# Side-chain swaps in a minibinder against an archaeal tRNA intron endonuclease

Our target was an archaeal protein containing a tRNA intron endonuclease catalytic domain: MKIHGILKGRAVTIPNKKDEARLLSKHYGKRDKLGLFKLNLVEAEYLQDKNRLSVVDLAGKIVDLTKIIINSKTLKIERAVYAKLRLDGYVVDFDKTRVANMTRNTTNFSRLQKIWVCYKKKEKYLVRILDENSALKWQNLFKLTDLAAKNKIKLILAIVDKDEDVTLESVQFTNLK

We started from this 63-residue minibinder: SLKLKENQKLEMNLNIGGRPVHIIIMKDHIIVKDEDGKEKDIPKEDPDYQDVLDIVSEHLKKN

A model of the two together, with the target as the first chain:
Amino acid sequence: MKIHGILKGRAVTIPNKKDEARLLSKHYGKRDKLGLFKLNLVEAEYLQDKNRLSVVDLAGKIVDLTKIIINSKTLKIERAVYAKLRLDGYVVDFDKTRVANMTRNTTNFSRLQKIWVCYKKKEKYLVRILDENSALKWQNLFKLTDLAAKNKIKLILAIVDKDEDVTLESVQFTNLK
Amino acid sequence: SLKLKENQKLEMNLNIGGRPVHIIIMKDHIIVKDEDGKEKDIPKEDPDYQDVLDIVSEHLKKN
Repeated sequence: MKIHGILKGRAVTIPNKKDEARLLSKHYGKRDKLGLFKLNLVEAEYLQDKNRLSVVDLAGKIVDLTKIIINSKTLKIERAVYAKLRLDGYVVDFDKTRVANMTRNTTNFSRLQKIWVCYKKKEKYLVRILDENSALKWQNLFKLTDLAAKNKIKLILAIVDKDEDVTLESVQFTNLK
Repeated sequence: SLKLKENQKLEMNLNIGGRPVHIIIMKDHIIVKDEDGKEKDIPKEDPDYQDVLDIVSEHLKKN
């Protein structure tokens, strides 16, 4: 059973309210500040690739989201990480405000690095994406683990190689008693 | 250049060379557990202490 979506800008909207609720119950998409439900391109392409979503543009033409994603190095990396997280049982929270609030005051990250929030079994995780152009020095790793501990979150490193294979690694900072 | 206090530890689950490894870094020693569960306790005075830190550092640079 395919859900129908409409590509609007850089997001996919879902006209059918039943389908919207079904996606939300499976932890896909989010509502914007006006309450409008949207899937970002990476979520939508994941669902399309699994034959769970069909997408048309505003003119009603069928859209292959993969063709949009493969033209962006950043979106290709994000697609790979998102798919790996979903395969491993995580759901991803794309609320930009939450991530921005956590990182704004505590660290400087390189220009292409992404930080996501995700969940598994009610545990919250901070995900730092490291691709072939990334380097994470001890000082920056410590700052990131401190940020995670301060927010009572665990840290995952999502390591993406040149073939877009993703390995999830964990790092946890603990104060001993 | 990692500076831990005596009451702190950094615990990692990494995939180095295609092998899962569990590393616990403390101020004065490192514990390494391999995929078979075999543990090695490496005191700070052992040259392997810095070798493990260097291996982890290179792993995080190479991605």

Every structure and binding outcome here came from computational prediction, and none was measured.

Let's begin with the site. The binder's first strand ran alongside a target strand, and binder residues N7, K9, E11 and N13 formed backbone hydrogen bonds with target residues L176, T174, Q172 and S170. Beside that seam lay a hydrophobic target surface including W138, F142, V171 and F173. The binder covered it with strand and loop side chains and with a helix, whose L53, V56 and S57 met W138. The binder's tail reached toward target L130 and D131. Throughout, positions up to 63 belong to the binder and three-digit positions to the target. Each mutant was compared with the baseline, the best design up to that point.

## The paired strands and the surface beside them

The first mutant, L14N+S57F, ranked far worse than the start. L14 had rested against target E169 and S57 against W138, but the mutant could not be placed reliably on the target, so we had no new contacts to examine. A polar residue at 14 may have cost packing, or the large ring at 57 may have crowded the tryptophan.

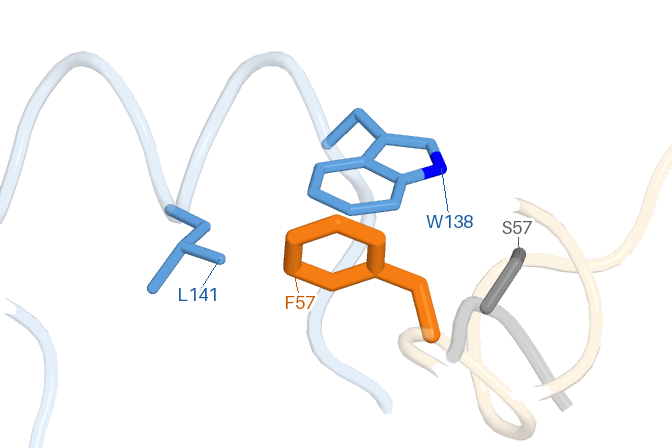
S57F near target W138 and L141, with the mutant laid onto the earlier design's pose, the old side chain in gray, the new one in orange and target residues in blue. Here and below, any dashes link polar atoms that lie close in one sampled model; the text goes by what most predictions agree on, which may be fewer bonds.

K9M ranked better. The lysine, on the binder's first strand, had lain against target T174 and L176. Methionine kept the backbone bond to T174 and the contact with L176, while neighboring L10 shifted from target T145 to F142. An uncharged, flexible side chain plausibly suited the target leucine, although the contacts gave no clear explanation. K9M became part of the baseline.

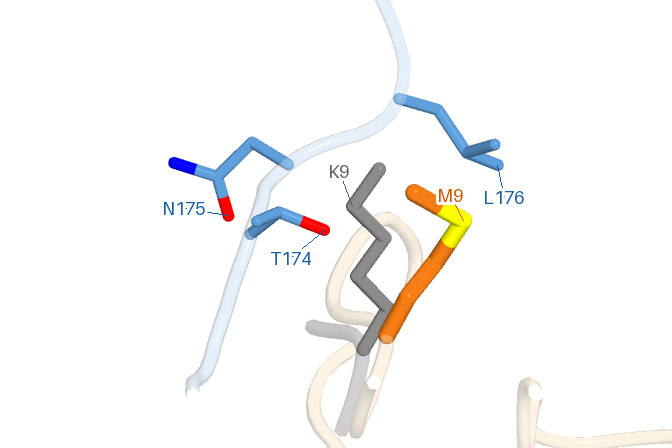
K9M beside target T174, N175 and L176.

With L2Y+K61E, one swap in each terminal loop, the ranking stayed about the same. L2 had touched target W138 and F142, whereas tyrosine lay against F142 and F173. K61 had only grazed S134 and A135, and glutamate settled against A135. Binder L53 also gained a hydrogen bond from its backbone to W138. These rearrangements brought no net benefit, and we kept the baseline.

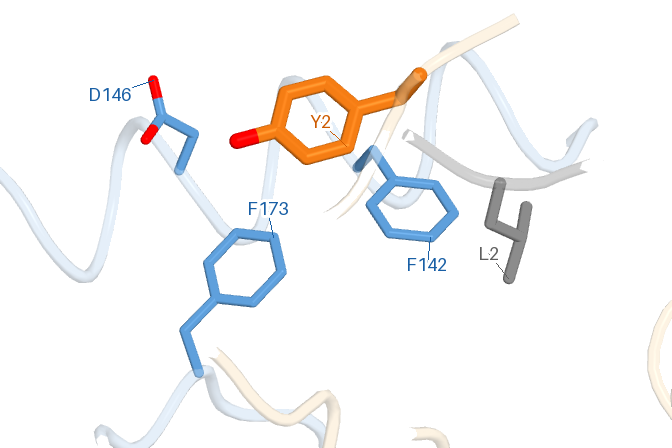
L2Y near target F142, D146 and F173, with the old binder laid onto the new pose.

## The helix end and the region around target E169

L10I+L60Y was predicted to bind far more weakly. Leucine 10 had nestled among target F142, V171 and F173, which isoleucine hardly reached. At the end of the binder helix, tyrosine 60 preserved the backbone bond to L136, added packing with L130, L136, L141, L157 and I159, and hydrogen-bonded to E169. Notice that all those additions did not save the mutant. One reading was that isoleucine, branched close to the backbone, had the wrong shape for position 10.

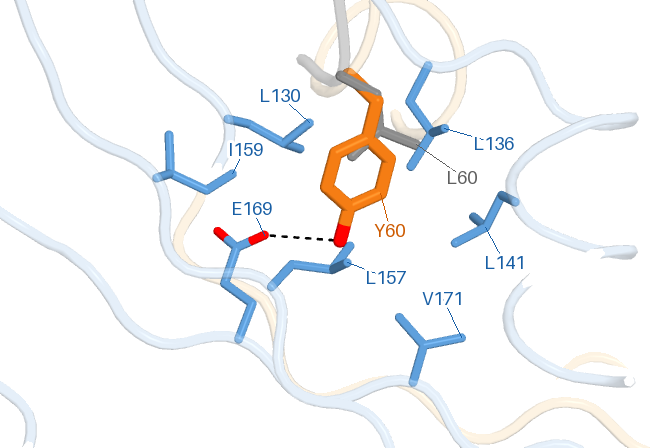
L60Y among target L130, L136, L141, L157, I159 and E169.

E11D+L60Y ranked about level with the baseline. Aspartate kept the backbone bond that E11 had made to target Q172, and tyrosine again reached the hydrophobic patch around L157 and bonded to E169. The comparison pointed toward L10I as the likelier cause of the previous loss. Tyrosine 60 appeared tolerable, but its extra contacts gave this pair no advantage, and neither swap was kept.

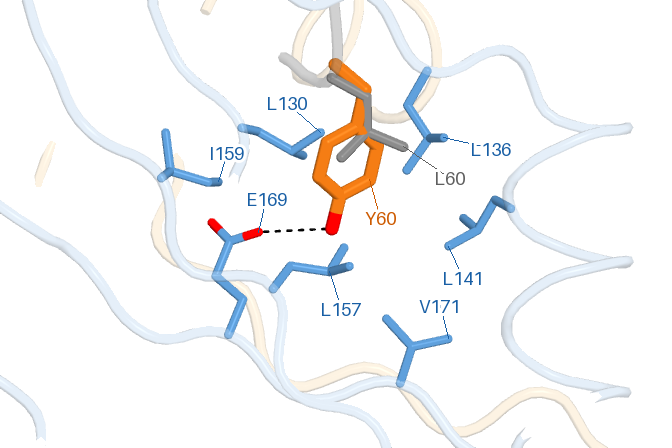
L60Y, from the mutant with E11D, beside target L130, L136, L157, I159 and E169.

Next came L14Q+N15A, which was predicted to weaken binding greatly. In the baseline, L14 leaned on target E169, while N15 touched T167 and bonded to E169 through its backbone. The mutant's placement was too uncertain to interpret. Once again a polar replacement for L14 accompanied a large loss, suggesting that the strand needed a hydrophobic residue there, though trimming N15 could also have contributed.

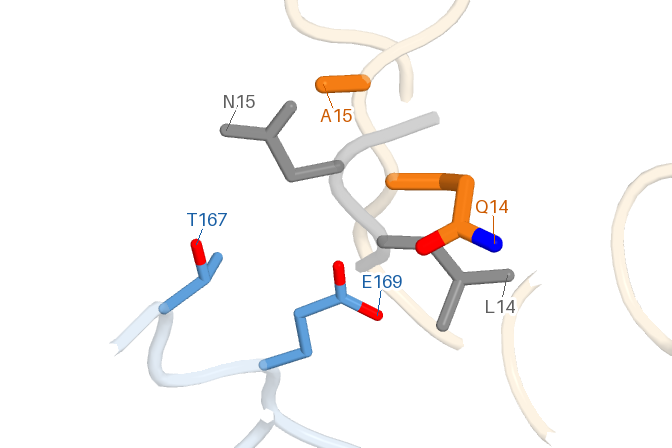
L14Q+N15A near target T167 and E169.

N15Q+L53I left predicted binding essentially unchanged. Glutamine retained the contact with target T167 and the backbone bond to E169, and isoleucine, in the helix, met W138 as leucine had. Both swaps conserved the side chain's chemical character, which probably explained their mildness. The baseline stayed as it was.

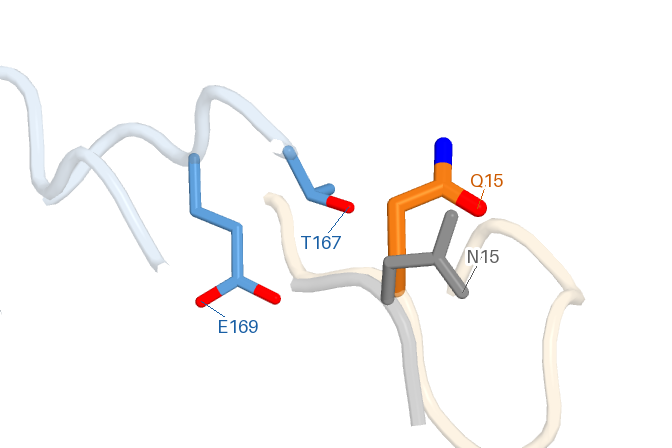
N15Q beside target T167 and E169.

## The hydrophobic face around target W138

S57T, on its own, ranked far worse. The baseline serine only brushed target W138, yet with threonine the prediction no longer settled on a trustworthy complex. How could a methyl group matter so much? Perhaps there was little room where helix met target, or perhaps the branched side chain sat poorly in a helix. Either way, a light contact did not mean a position was free to change.

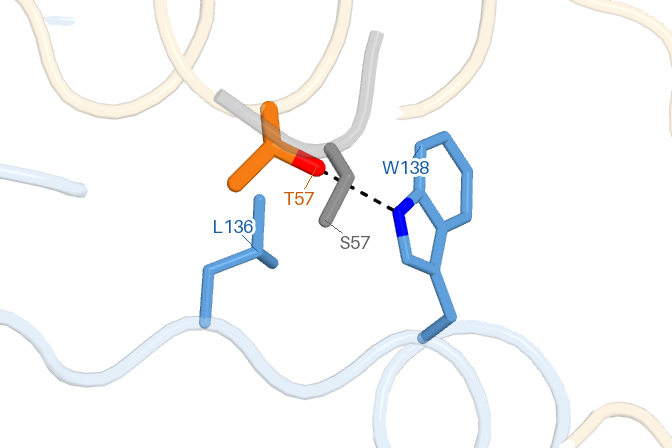
S57T near target L136 and W138.

The strand mutant L10F+L14R was predicted to bind much more weakly. L10 had fitted against target F142, V171 and F173, and L14 against E169, but no dependable arrangement emerged for their replacements. Phenylalanine may have been too bulky, and arginine put a charge where polar residues had already accompanied losses. We could not separate the two effects.

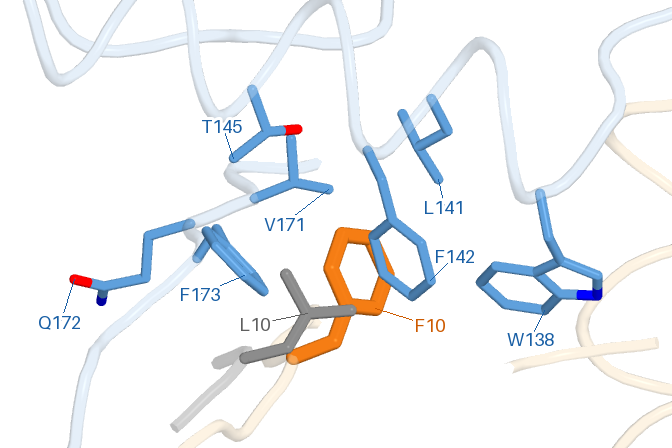
L10F among target W138, F142, T145, V171 and F173.

At the binder's C terminus, N63Y made no appreciable difference to the ranking. The asparagine had been in faint contact with target E132 and S134. Tyrosine found I159 instead, while binder L60 lost its backbone bond to L136. The gain and the loss may have cancelled, and the swap was not carried forward.

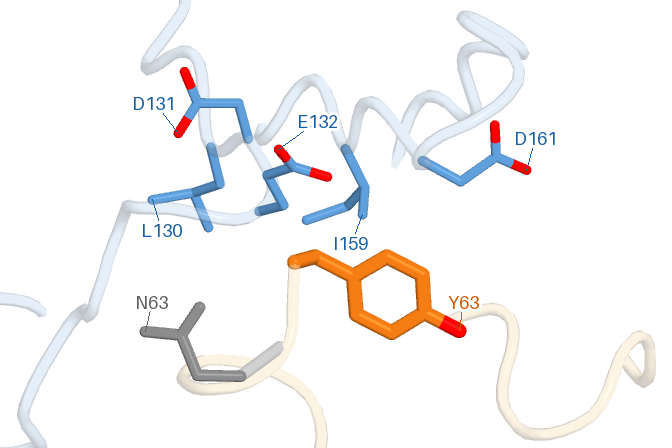
N63Y near target L130, D131, E132 and I159, with the old binder laid onto the new pose.

L2V+S57L ranked much worse. Valine 2 kept the contact with target F142 but gave up W138. Leucine 57 pressed against L136, K137 and W138, far beyond the serine's light touch. Binder L10, E11 and L60 picked up contacts with T145, T174 and L157, respectively, but the backbone bond between L60 and L136 disappeared. A larger residue at 57 may have nudged the helix out of position.

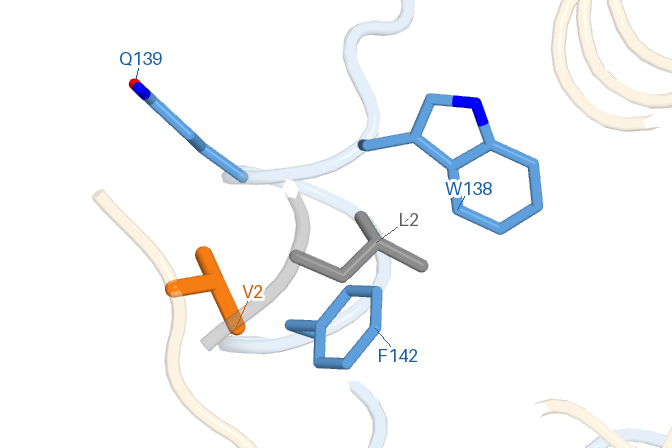
L2V near target W138, Q139 and F142, with the old binder laid onto the new pose.

Two helix swaps, V56T+L60F, were predicted to weaken binding sharply. V56 had lain against target W138, and L60 had bonded to the backbone of L136. The mutant gave no credible binding geometry. Since an aromatic ring had been tolerated at 60 in E11D+L60Y, suspicion fell on threonine's hydroxyl in a hydrophobic contact. Still, phenylalanine lacked tyrosine's means of bonding to E169, so it could not be cleared.

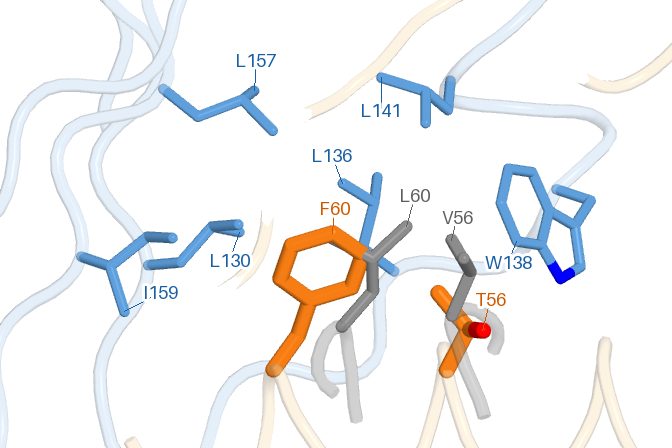
V56T+L60F among target L130, L136, W138, L141, L157 and I159.

## Along the target strand from T167 to T174

E11M+N15L ranked worse than the baseline. Methionine preserved the backbone bond to target Q172, and leucine preserved the contact with T167 and the backbone bond to E169. Elsewhere, binder Q8 gained a hydrogen bond to N175, L10 touched T145, and H59 touched I159. The contacts did not explain the decline.

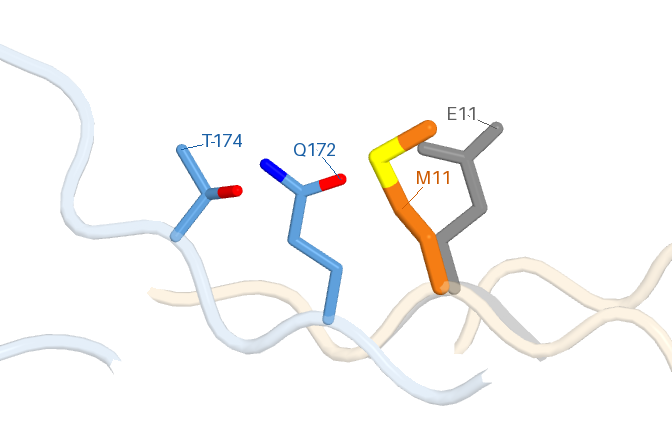
E11M beside target Q172 and T174.

For N15L+S57L, predicted binding was far weaker. Leucine 15 again kept the asparagine's contacts. Leucine 57 again spread over target L136, K137 and W138, and binder L60 again gained L157 while losing its backbone bond to L136. That repetition, together with the lone S57T result, implicated position 57, although N15L had now also appeared in two losing mutants.

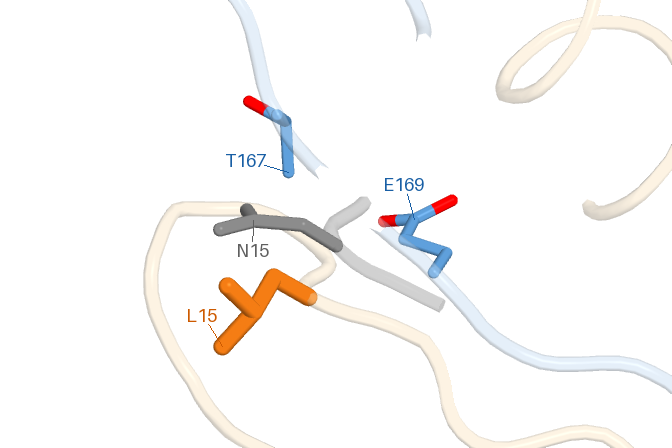
N15L beside target T167 and E169.

## The binder's terminal loops

L2Y+K62R was predicted to bind more tightly. As before, tyrosine 2 traded target W138 for F173 while keeping F142. Lysine 62 had only skimmed the target, whereas arginine lay against L130, E132, S134 and I159. Its broad, positively charged end may have suited a surface with both hydrophobic and acidic residues. The neutral result for L2Y+K61E made arginine an appealing explanation, but neither swap was tested alone. Both joined K9M in the baseline.

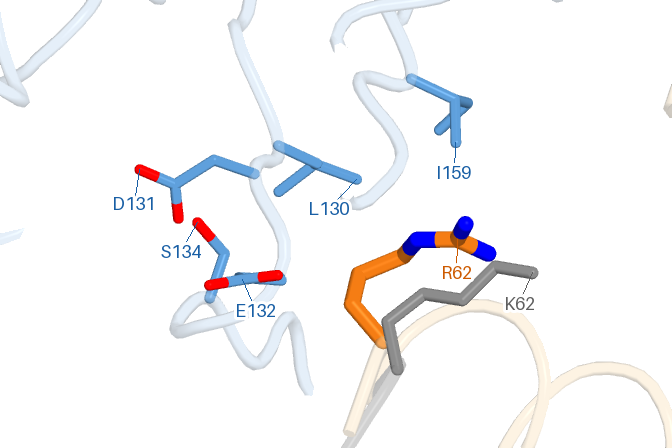
K62R among target L130, D131, E132, S134 and I159.

E6P+E58K ranked better than that new baseline. In the N-terminal loop, proline 6 scarcely reached target L176, like the glutamate before it, and helix position 58 made no lasting target contact with either side chain. The new contacts appeared in the tail: R62 formed a backbone bond with S134, and N63 formed one with E132 and rested against N133. Proline may have stiffened its loop, or the charge reversal may have altered the helix, but any link to the tail was indirect and uncertain. Both swaps were kept.

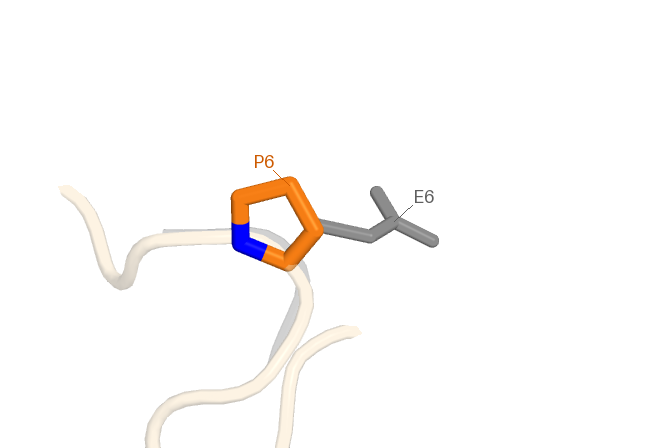
E6P, with no target residue close enough to be drawn.

## The whole interface

The best design carried L2Y+E6P+K9M+E58K+K62R and ranked far better than the start, with a confidently predicted interface. Its sequence was: SYKLKPNQMLEMNLNIGGRPVHIIIMKDHIIVKDEDGKEKDIPKEDPDYQDVLDIVSKHLKRN

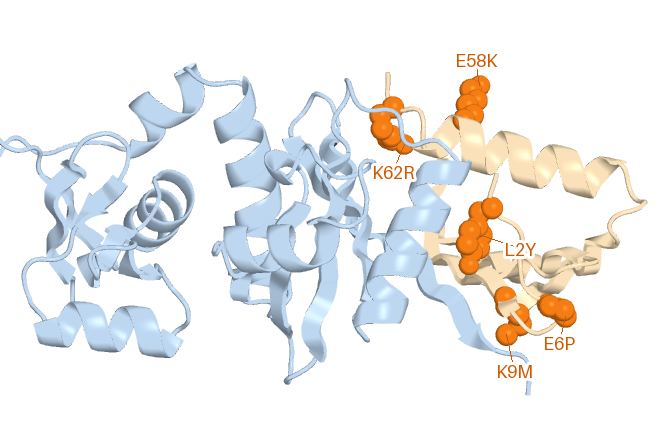
The whole final complex, with the target in pale blue, the binder in pale orange and the side chains that differ from the start as orange spheres.

So what did this target want? The predictions favored a binder that paired its backbone with the target strand through positions 7, 9, 11 and 13 and covered the adjacent hydrophobic surface. They favored methionine over lysine at 9, beside target L176. The best design retained leucine at 10 against F142, V171 and F173, leucine at 14 against E169, and hydrophobic I25, L53 and V56 around W138, with a small serine at 57.

At the edges, the favored combination had tyrosine at 2, proline at 6, lysine at 58 and arginine at 62, though these arrived in pairs. Positions 60, 62 and 63 tied the binder's backbone to the target loop from E132 to L136.

The predictions argued most directly against enlarging position 57. On evidence from paired swaps, they also discouraged polar or charged residues at 14, isoleucine or phenylalanine at 10, threonine at 56 and leucine at 15. Extra contacts alone were a poor guide, and the mutants that advanced all left the central packing residues and the existing backbone bonds in place.